Biochemist: The target is an acyl-CoA transferase from Pseudomonadota, possibly a single domain of it: MLTFRETILAALHARLSALPATALRGDVLPERVPAEGLLILRDGEPGEPEVTLSPLRYHYQHRAEIEAVVQGAARETAFDALTASIGTALAADRTLSGLCDWVEAEAPRPVDLPVEGAASLKAAVIPVVLHYSTADPLG

The starting design is a 68-residue minibinder: NNNHNRIHRVRLRRPGGKTWYIADFTSPEGFEAILEKRGMDVSDYIVVYEIESEEMKREVQELVRRLR

Predicted complex (target, then binder):
Amino acid sequence: MLTFRETILAALHARLSALPATALRGDVLPERVPAEGLLILRDGEPGEPEVTLSPLRYHYQHRAEIEAVVQGAARETAFDALTASIGTALAADRTLSGLCDWVEAEAPRPVDLPVEGAASLKAAVIPVVLHYSTADPLG
Amino acid sequence: NNNHNRIHRVRLRRPGGKTWYIADFTSPEGFEAILEKRGMDVSDYIVVYEIESEEMKREVQELVRRLR
Repeated sequence: MLTFRETILAALHARLSALPATALRGDVLPERVPAEGLLILRDGEPGEPEVTLSPLRYHYQHRAEIEAVVQGAARETAFDALTASIGTALAADRTLSGLCDWVEAEAPRPVDLPVEGAASLKAAVIPVVLHYSTADPLG
Repeated sequence: NNNHNRIHRVRLRRPGGKTWYIADFTSPEGFEAILEKRGMDVSDYIVVYEIESEEMKREVQELVRRLR
């Protein structure tokens, strides 16, 4: 039986897994970037809730992250297409099939990768904010 | 009564704490009932009033002062 938080994160990962790029969750960066591109979902942190008292609910703005990596000579175009596809996938249903109140990505933040051949890579971290509430912090 | 048909909000936080607790109520008695139900002693909290009505705000402030 999954907690509510895990259910939402699994649904986000499943949504990313429907995209052409390889979608991993919580894994180390592989030595080779797949030709179709790579997404790694980082669970992140729920943060401090706001707690409504009547009824008692714990409201989170949970910050997860998507690490996006593409490779090759056309990496600028591939990256643009990959980030657009993430945006389209989230915009199609901001509630992840009614599991959360809202999901919204923020603009990509460029990163440097500490790997051989990094000059042929384009990588960024895309913050994703999940809005949801629970009756219990561990439920 | 116009003020008692509106939802008013108070935010509470322990000094040094990071969590904001939110009480939504229509009357000072409703606010007091929420605190009692949750076992919250208002003297342990920083209180922030998100109440548009000055009359309701004064009533709730007076209640908080009395509870402290």

Where do they meet?

Structural biologist: Along target residues E48 to L56, a short strand with flanking loops, with Y58 nearby. The binder's second strand pairs with it, W20 and I22 forming backbone hydrogen bonds to target V51, and I22 also to L53. Binder Y21, I34, R38 and M40 gather around that leucine, while binder R11, K18 and T19 meet the target's acidic E48 and E50. Every structure and outcome here is computed, and none is measured.

Biochemist: Round 1 makes W20M+Y21W+I22E in the binder's second strand. What happens?

Structural biologist: It ranks worse, so the starting design remains the parent sequence. The variant has no reliable placement on the target. Binder I22 normally rests against target E50 and T52, and a glutamate there could repel E50, though the other mutations may contribute.

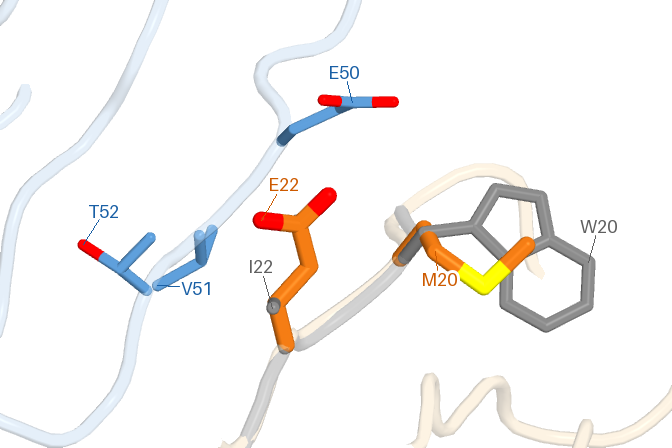
I22E and W20M overlaid on the parent pose near target E50, V51 and T52, with old side chains gray, new ones orange and target residues blue. In every panel, a dashed line is a polar contact in that particular model; the text follows the consensus of the predictions, so the two can differ.

Biochemist: What about K18E+I34E, in a loop and the first helix?

Structural biologist: Predicted binding is reduced, and the pose is uncertain. In the parent sequence, K18 lies against target E48, and I34 against target L53 and S54. The mutations would put one acid beside another and a charge against a leucine, both plausibly unfavorable.

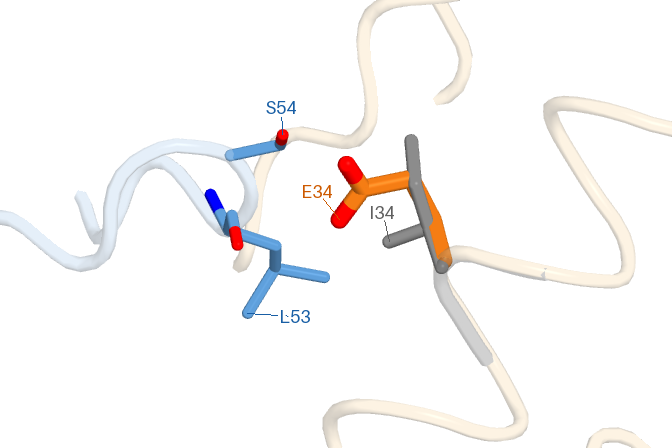
I34E overlaid on the parent pose, beside target L53 and S54.

Biochemist: Round 3 changes neighboring loop residues with K18L+T19R. How does it fare?

Structural biologist: Predicted binding is improved, and this becomes the parent sequence. Where T19 hydrogen-bonds to target E48, R19 forms a salt bridge with it and lies along target E48, P49 and V51. Arginine offers both a positive tip and a long stem for packing. L18 only grazes E48, so R19 looks the likelier contributor, but this round cannot separate them.

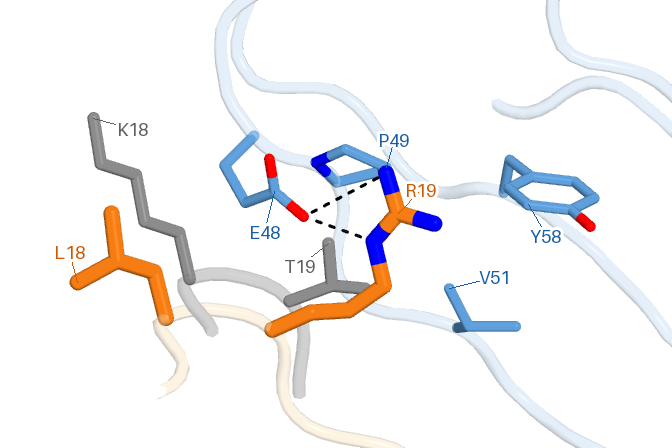
T19R and K18L with target E48, P49, V51 and Y58.

Biochemist: And I34F+M40Q?

Structural biologist: Computed binding goes down sharply, with no dependable pose. Binder I34 and M40 both supply nonpolar surface to target L53. A rigid phenyl ring may crowd that cluster, while glutamine brings a polar amide to it.

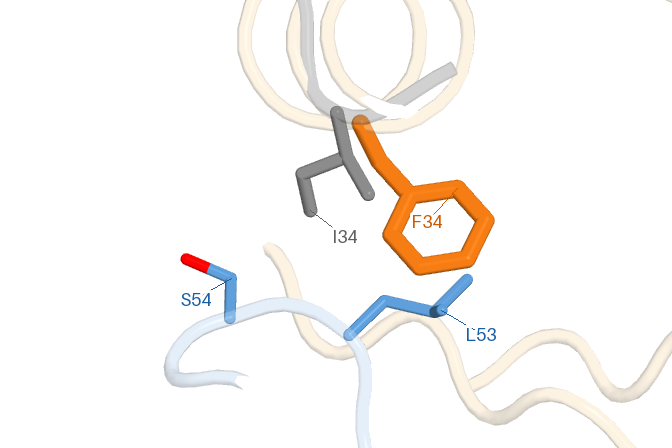
I34F superposed on the parent pose, near target L53 and S54.

Biochemist: Round 5 is R11E+R19K, in the first strand and the loop after it.

Structural biologist: It ranks far worse, and its position on the target is unresolved. Binder R11 forms a salt bridge with target E50, so reversing its charge probably turns attraction into repulsion. K19 stays positive but may not reproduce the way arginine's flat guanidinium group meets target E48.

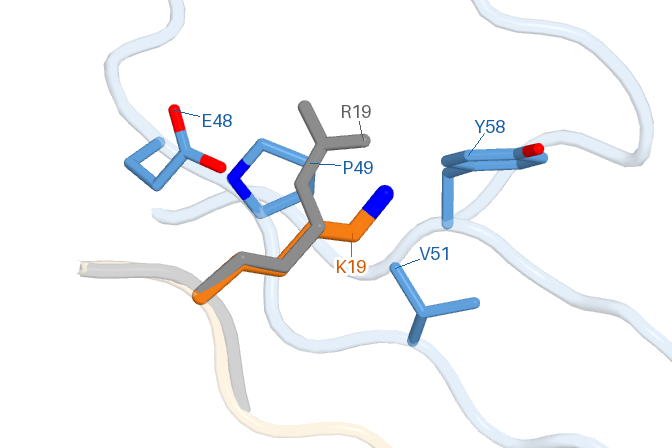
R19K overlaid on the parent pose, with target E48, P49, V51 and Y58.

Biochemist: What does R11E+R19A+I34V do?

Structural biologist: It is predicted to impair binding severely. No trustworthy pose emerges, but the arginines that pair with target E50 and E48 are both gone, and valine offers target L53 less surface than isoleucine. Any of these losses could matter.

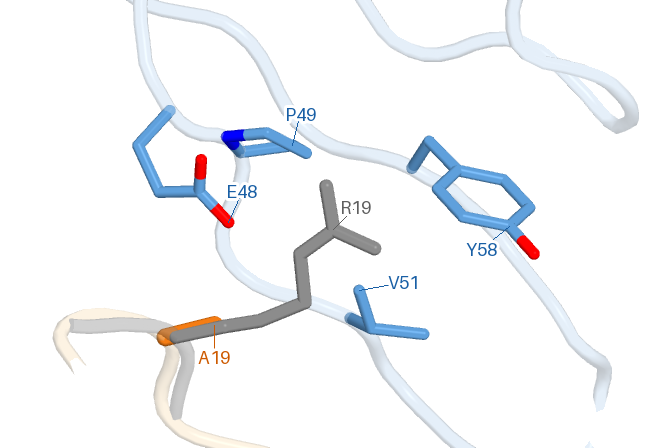
R19A placed on the parent pose, near target E48, P49, V51 and Y58.

Biochemist: Round 7 brings R19K+I22G+R38P.

Structural biologist: Predicted binding is much weaker, without a settled pose. Glycine removes the side chain lying on target E50 and T52 and may loosen the pairing strand. Proline may distort the first helix, and it cannot replace the hydrogen bond from R38 to the backbone of target L53. The share due to R19K is unknown.

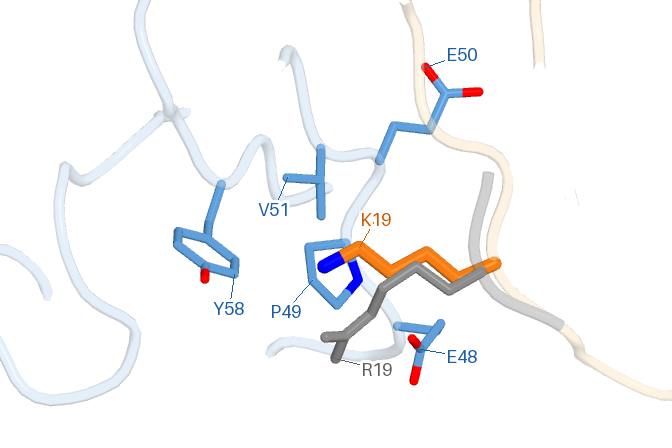
R19K on the parent pose, with target E48, P49, E50, V51 and Y58.

Biochemist: How about L18S+Y21W+R38E?

Structural biologist: That ranks far worse and cannot be placed reliably. Binder L18 has little contact to lose, which points toward the other positions. Tryptophan may fit poorly where Y21 meets target V51 and L53, and glutamate cannot donate a hydrogen bond to the L53 backbone as arginine does.

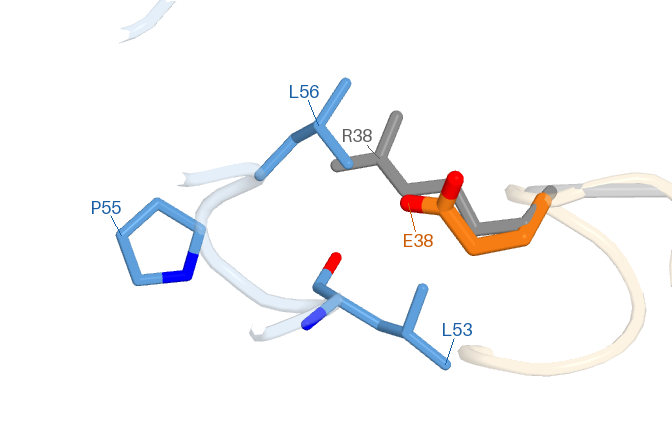
R38E overlaid on the parent pose, beside target L53, P55 and L56.

Biochemist: Round 9 exchanges nonpolar residues through A23V+I34M+M40L.

Structural biologist: Computed binding drops steeply, and the pose is in doubt. In the parent sequence, A23 on the second strand just brushes target L53, while I34 and M40 sit against it. All three stay hydrophobic, which suggests that shape matters here, for either the interface or the binder's own fold.

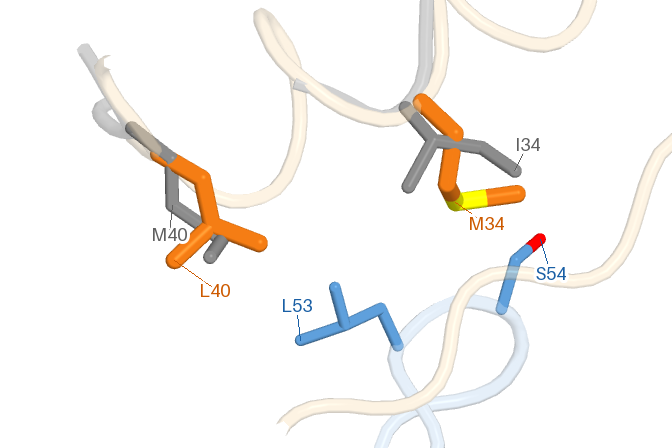
I34M and M40L superposed on the parent pose, with target L53 and S54.

Biochemist: What comes of L18K+W20V+K57R?

Structural biologist: It ranks better and becomes the parent sequence. The contacts do not explain why. The restored K18 only skims target E48, V20 keeps the backbone hydrogen bond to target V51, and binder residue 57, in the second helix, has no lasting target contact before or after. Valine favors strands, but a benefit from that is conjecture.

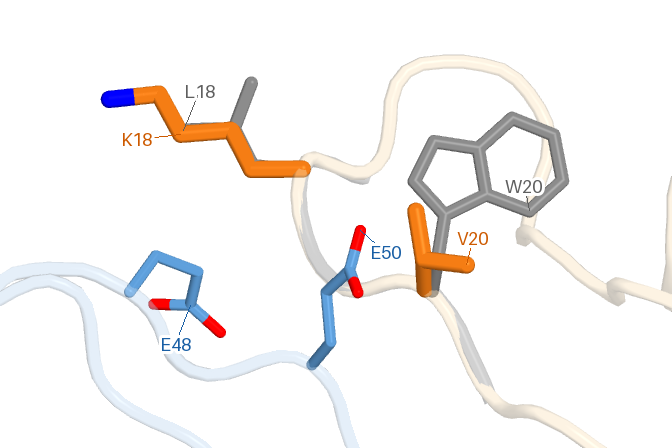
W20V and L18K with target E48 and E50.

Biochemist: Round 11 is I7P+A33E+I46E, in a loop, the first helix and the third strand.

Structural biologist: Predicted binding is stronger, and all three pass into the parent sequence. None of these positions steadily touches the target in either version, so contacts offer no explanation. An indirect effect on the binder's fold is possible.

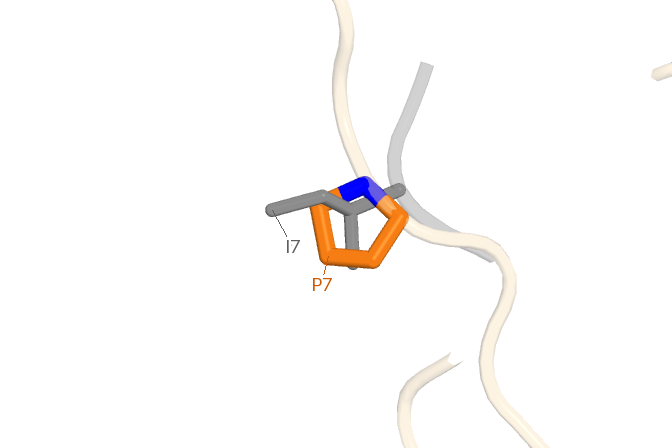
I7P, with no target residue close enough to draw.

Biochemist: And K18L+R19K+M40A?

Structural biologist: Predicted binding is greatly reduced, leaving no clear pose. In the current parent sequence, K18 rests on target E48 alongside R19. Leucine at 18 is tolerated in round 3, so suspicion falls more on losing arginine's fit at 19, or on alanine being too short to reach target L53 from 40.

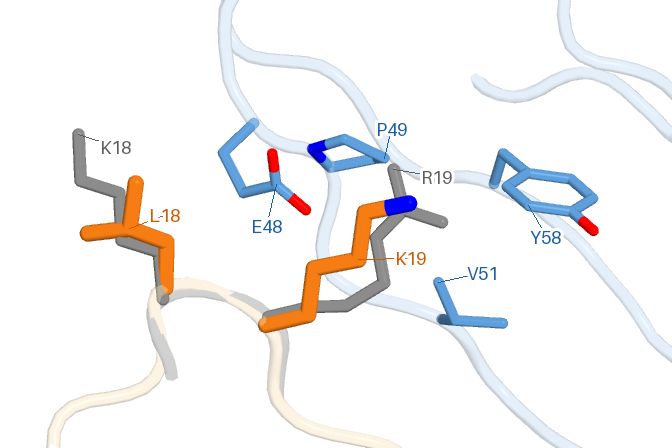
R19K and K18L on the parent pose, near target E48, P49, V51 and Y58.

Biochemist: Round 13 combines Y21V+R38E.

Structural biologist: It ranks far worse, with no convincing placement. Valine lacks the broad ring that covers target V51 and L53, and glutamate again removes the donor to the L53 backbone. Both could weaken the hold on that leucine.

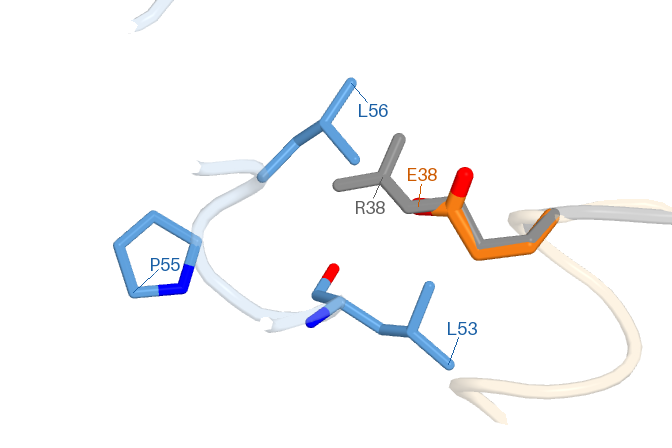
R38E placed on the parent pose, with target L53, P55 and L56.

Biochemist: What is the result of Y21A+A23L+R38W?

Structural biologist: Computed binding goes far down, and the new contacts are too uncertain to read. The mutations redistribute bulk around target L53, removing a ring at binder position 21, enlarging 23 and putting a rigid indole at 38. Bulk added nearby apparently does not substitute for the original arrangement.

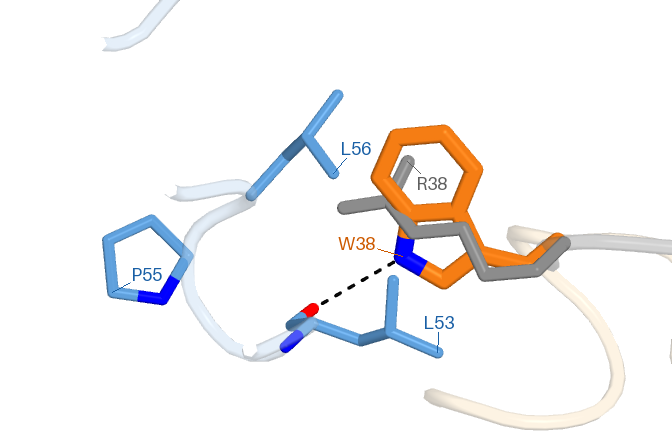
R38W with target L53, P55 and L56.

Biochemist: Round 15 is I22M+I34R.

Structural biologist: The pair is predicted to impair binding greatly, and the pose is unreliable. Methionine gives up the strand-favoring branched shape of I22 beside target E50 and T52. Arginine at 34 puts a charge by target L53, as glutamate does in round 2, though neither is tested alone.

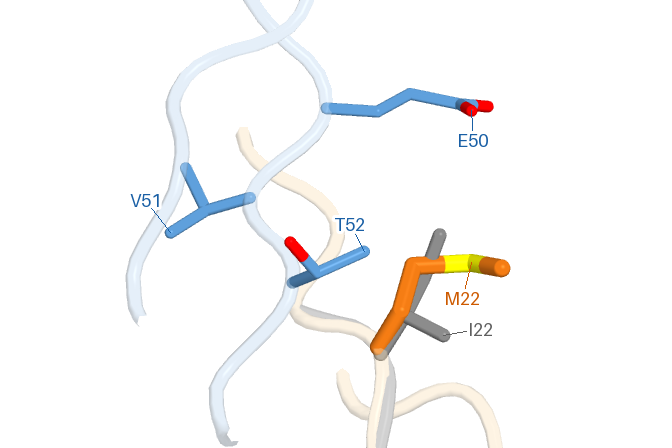
I22M overlaid on the parent pose, near target E50, V51 and T52.

Biochemist: How does Y21M+M40V compare?

Structural biologist: Predicted binding is far weaker. M21 still lies against target L53 but loses the tyrosine's contact with V51, and the shorter V40 hardly reaches L53. Thinner coverage of this nonpolar patch is a likely cause.

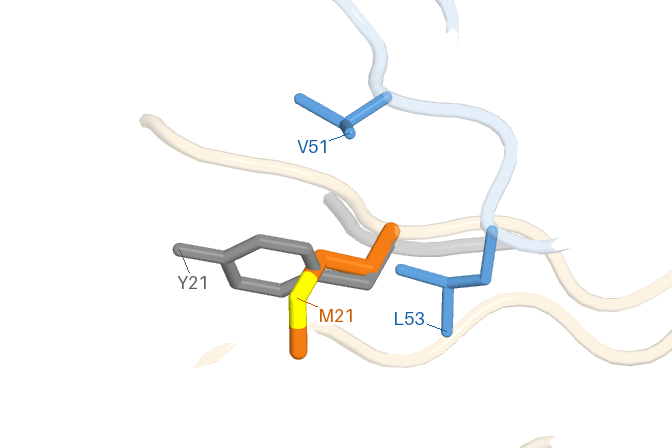
Y21M with target V51 and L53.

Biochemist: And R19Q+Y21F?

Structural biologist: It ranks far worse. Q19 hydrogen-bonds to the backbone of target P49 and still touches V51, but the salt bridge and packing with E48 disappear. F21 keeps the ring's contacts with target V51 and L53. That points toward the loss at E48, although a role for the tyrosine hydroxyl cannot be excluded.

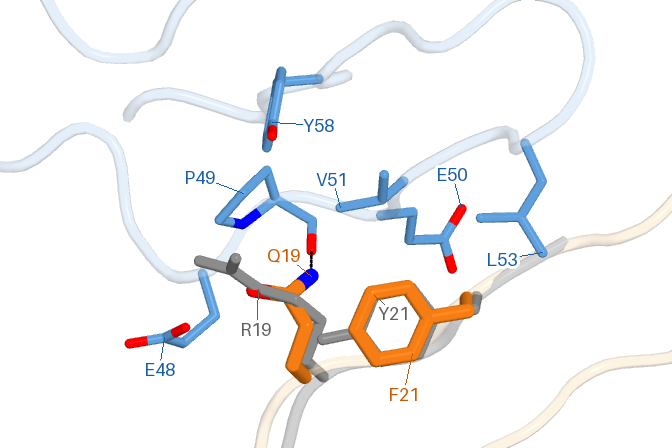
R19Q and Y21F with target E48, P49, E50, V51, L53 and Y58.

Biochemist: Which design is best overall?

Structural biologist: The parent sequence from round 11: NNNHNRPHRVRLRRPGGKRVYIADFTSPEGFEEILEKRGMDVSDYEVVYEIESEEMRREVQELVRRLR

It carries I7P+T19R+W20V+A33E+I46E+K57R, ranks far better than the starting design and has a confidently predicted interface.

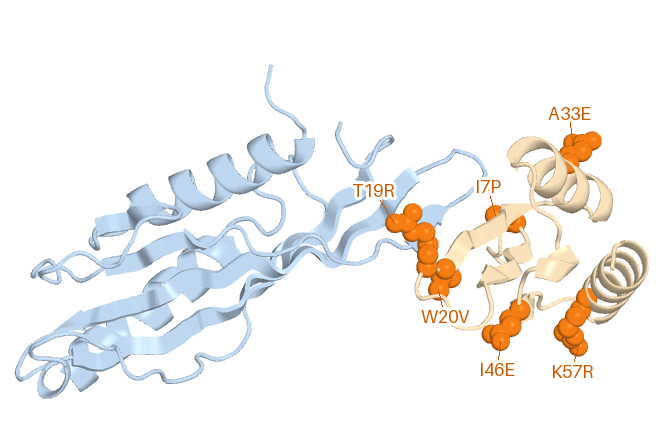
The final complex, with the target pale blue, the binder pale orange and side chains that differ from the start as orange spheres.

Biochemist: So what does this target want from a binder?

Structural biologist: The predictions favor a strand whose positions 20 and 22 pair with the backbone of target V51 and L53. Either valine or tryptophan maintains that pairing at 20, while isoleucine at 22 also covers target E50 and T52. They favor positive residues facing the target's acids, with R11 at E50 and R19 at E48. Binder position 18 is more permissive, accepting lysine or leucine.

Around target L53, they favor binder Y21 for its ring, I34 and M40 for their nonpolar shapes, a small A23, and R38 for packing and a hydrogen bond to the target backbone. They disfavor acids facing target E48 or E50, replacing R19 even with lysine, glycine in the pairing strand, proline in the contacting helix, and resizing or adding charge to the nonpolar cluster. Since every round combines mutations, these preferences for individual positions remain inferences.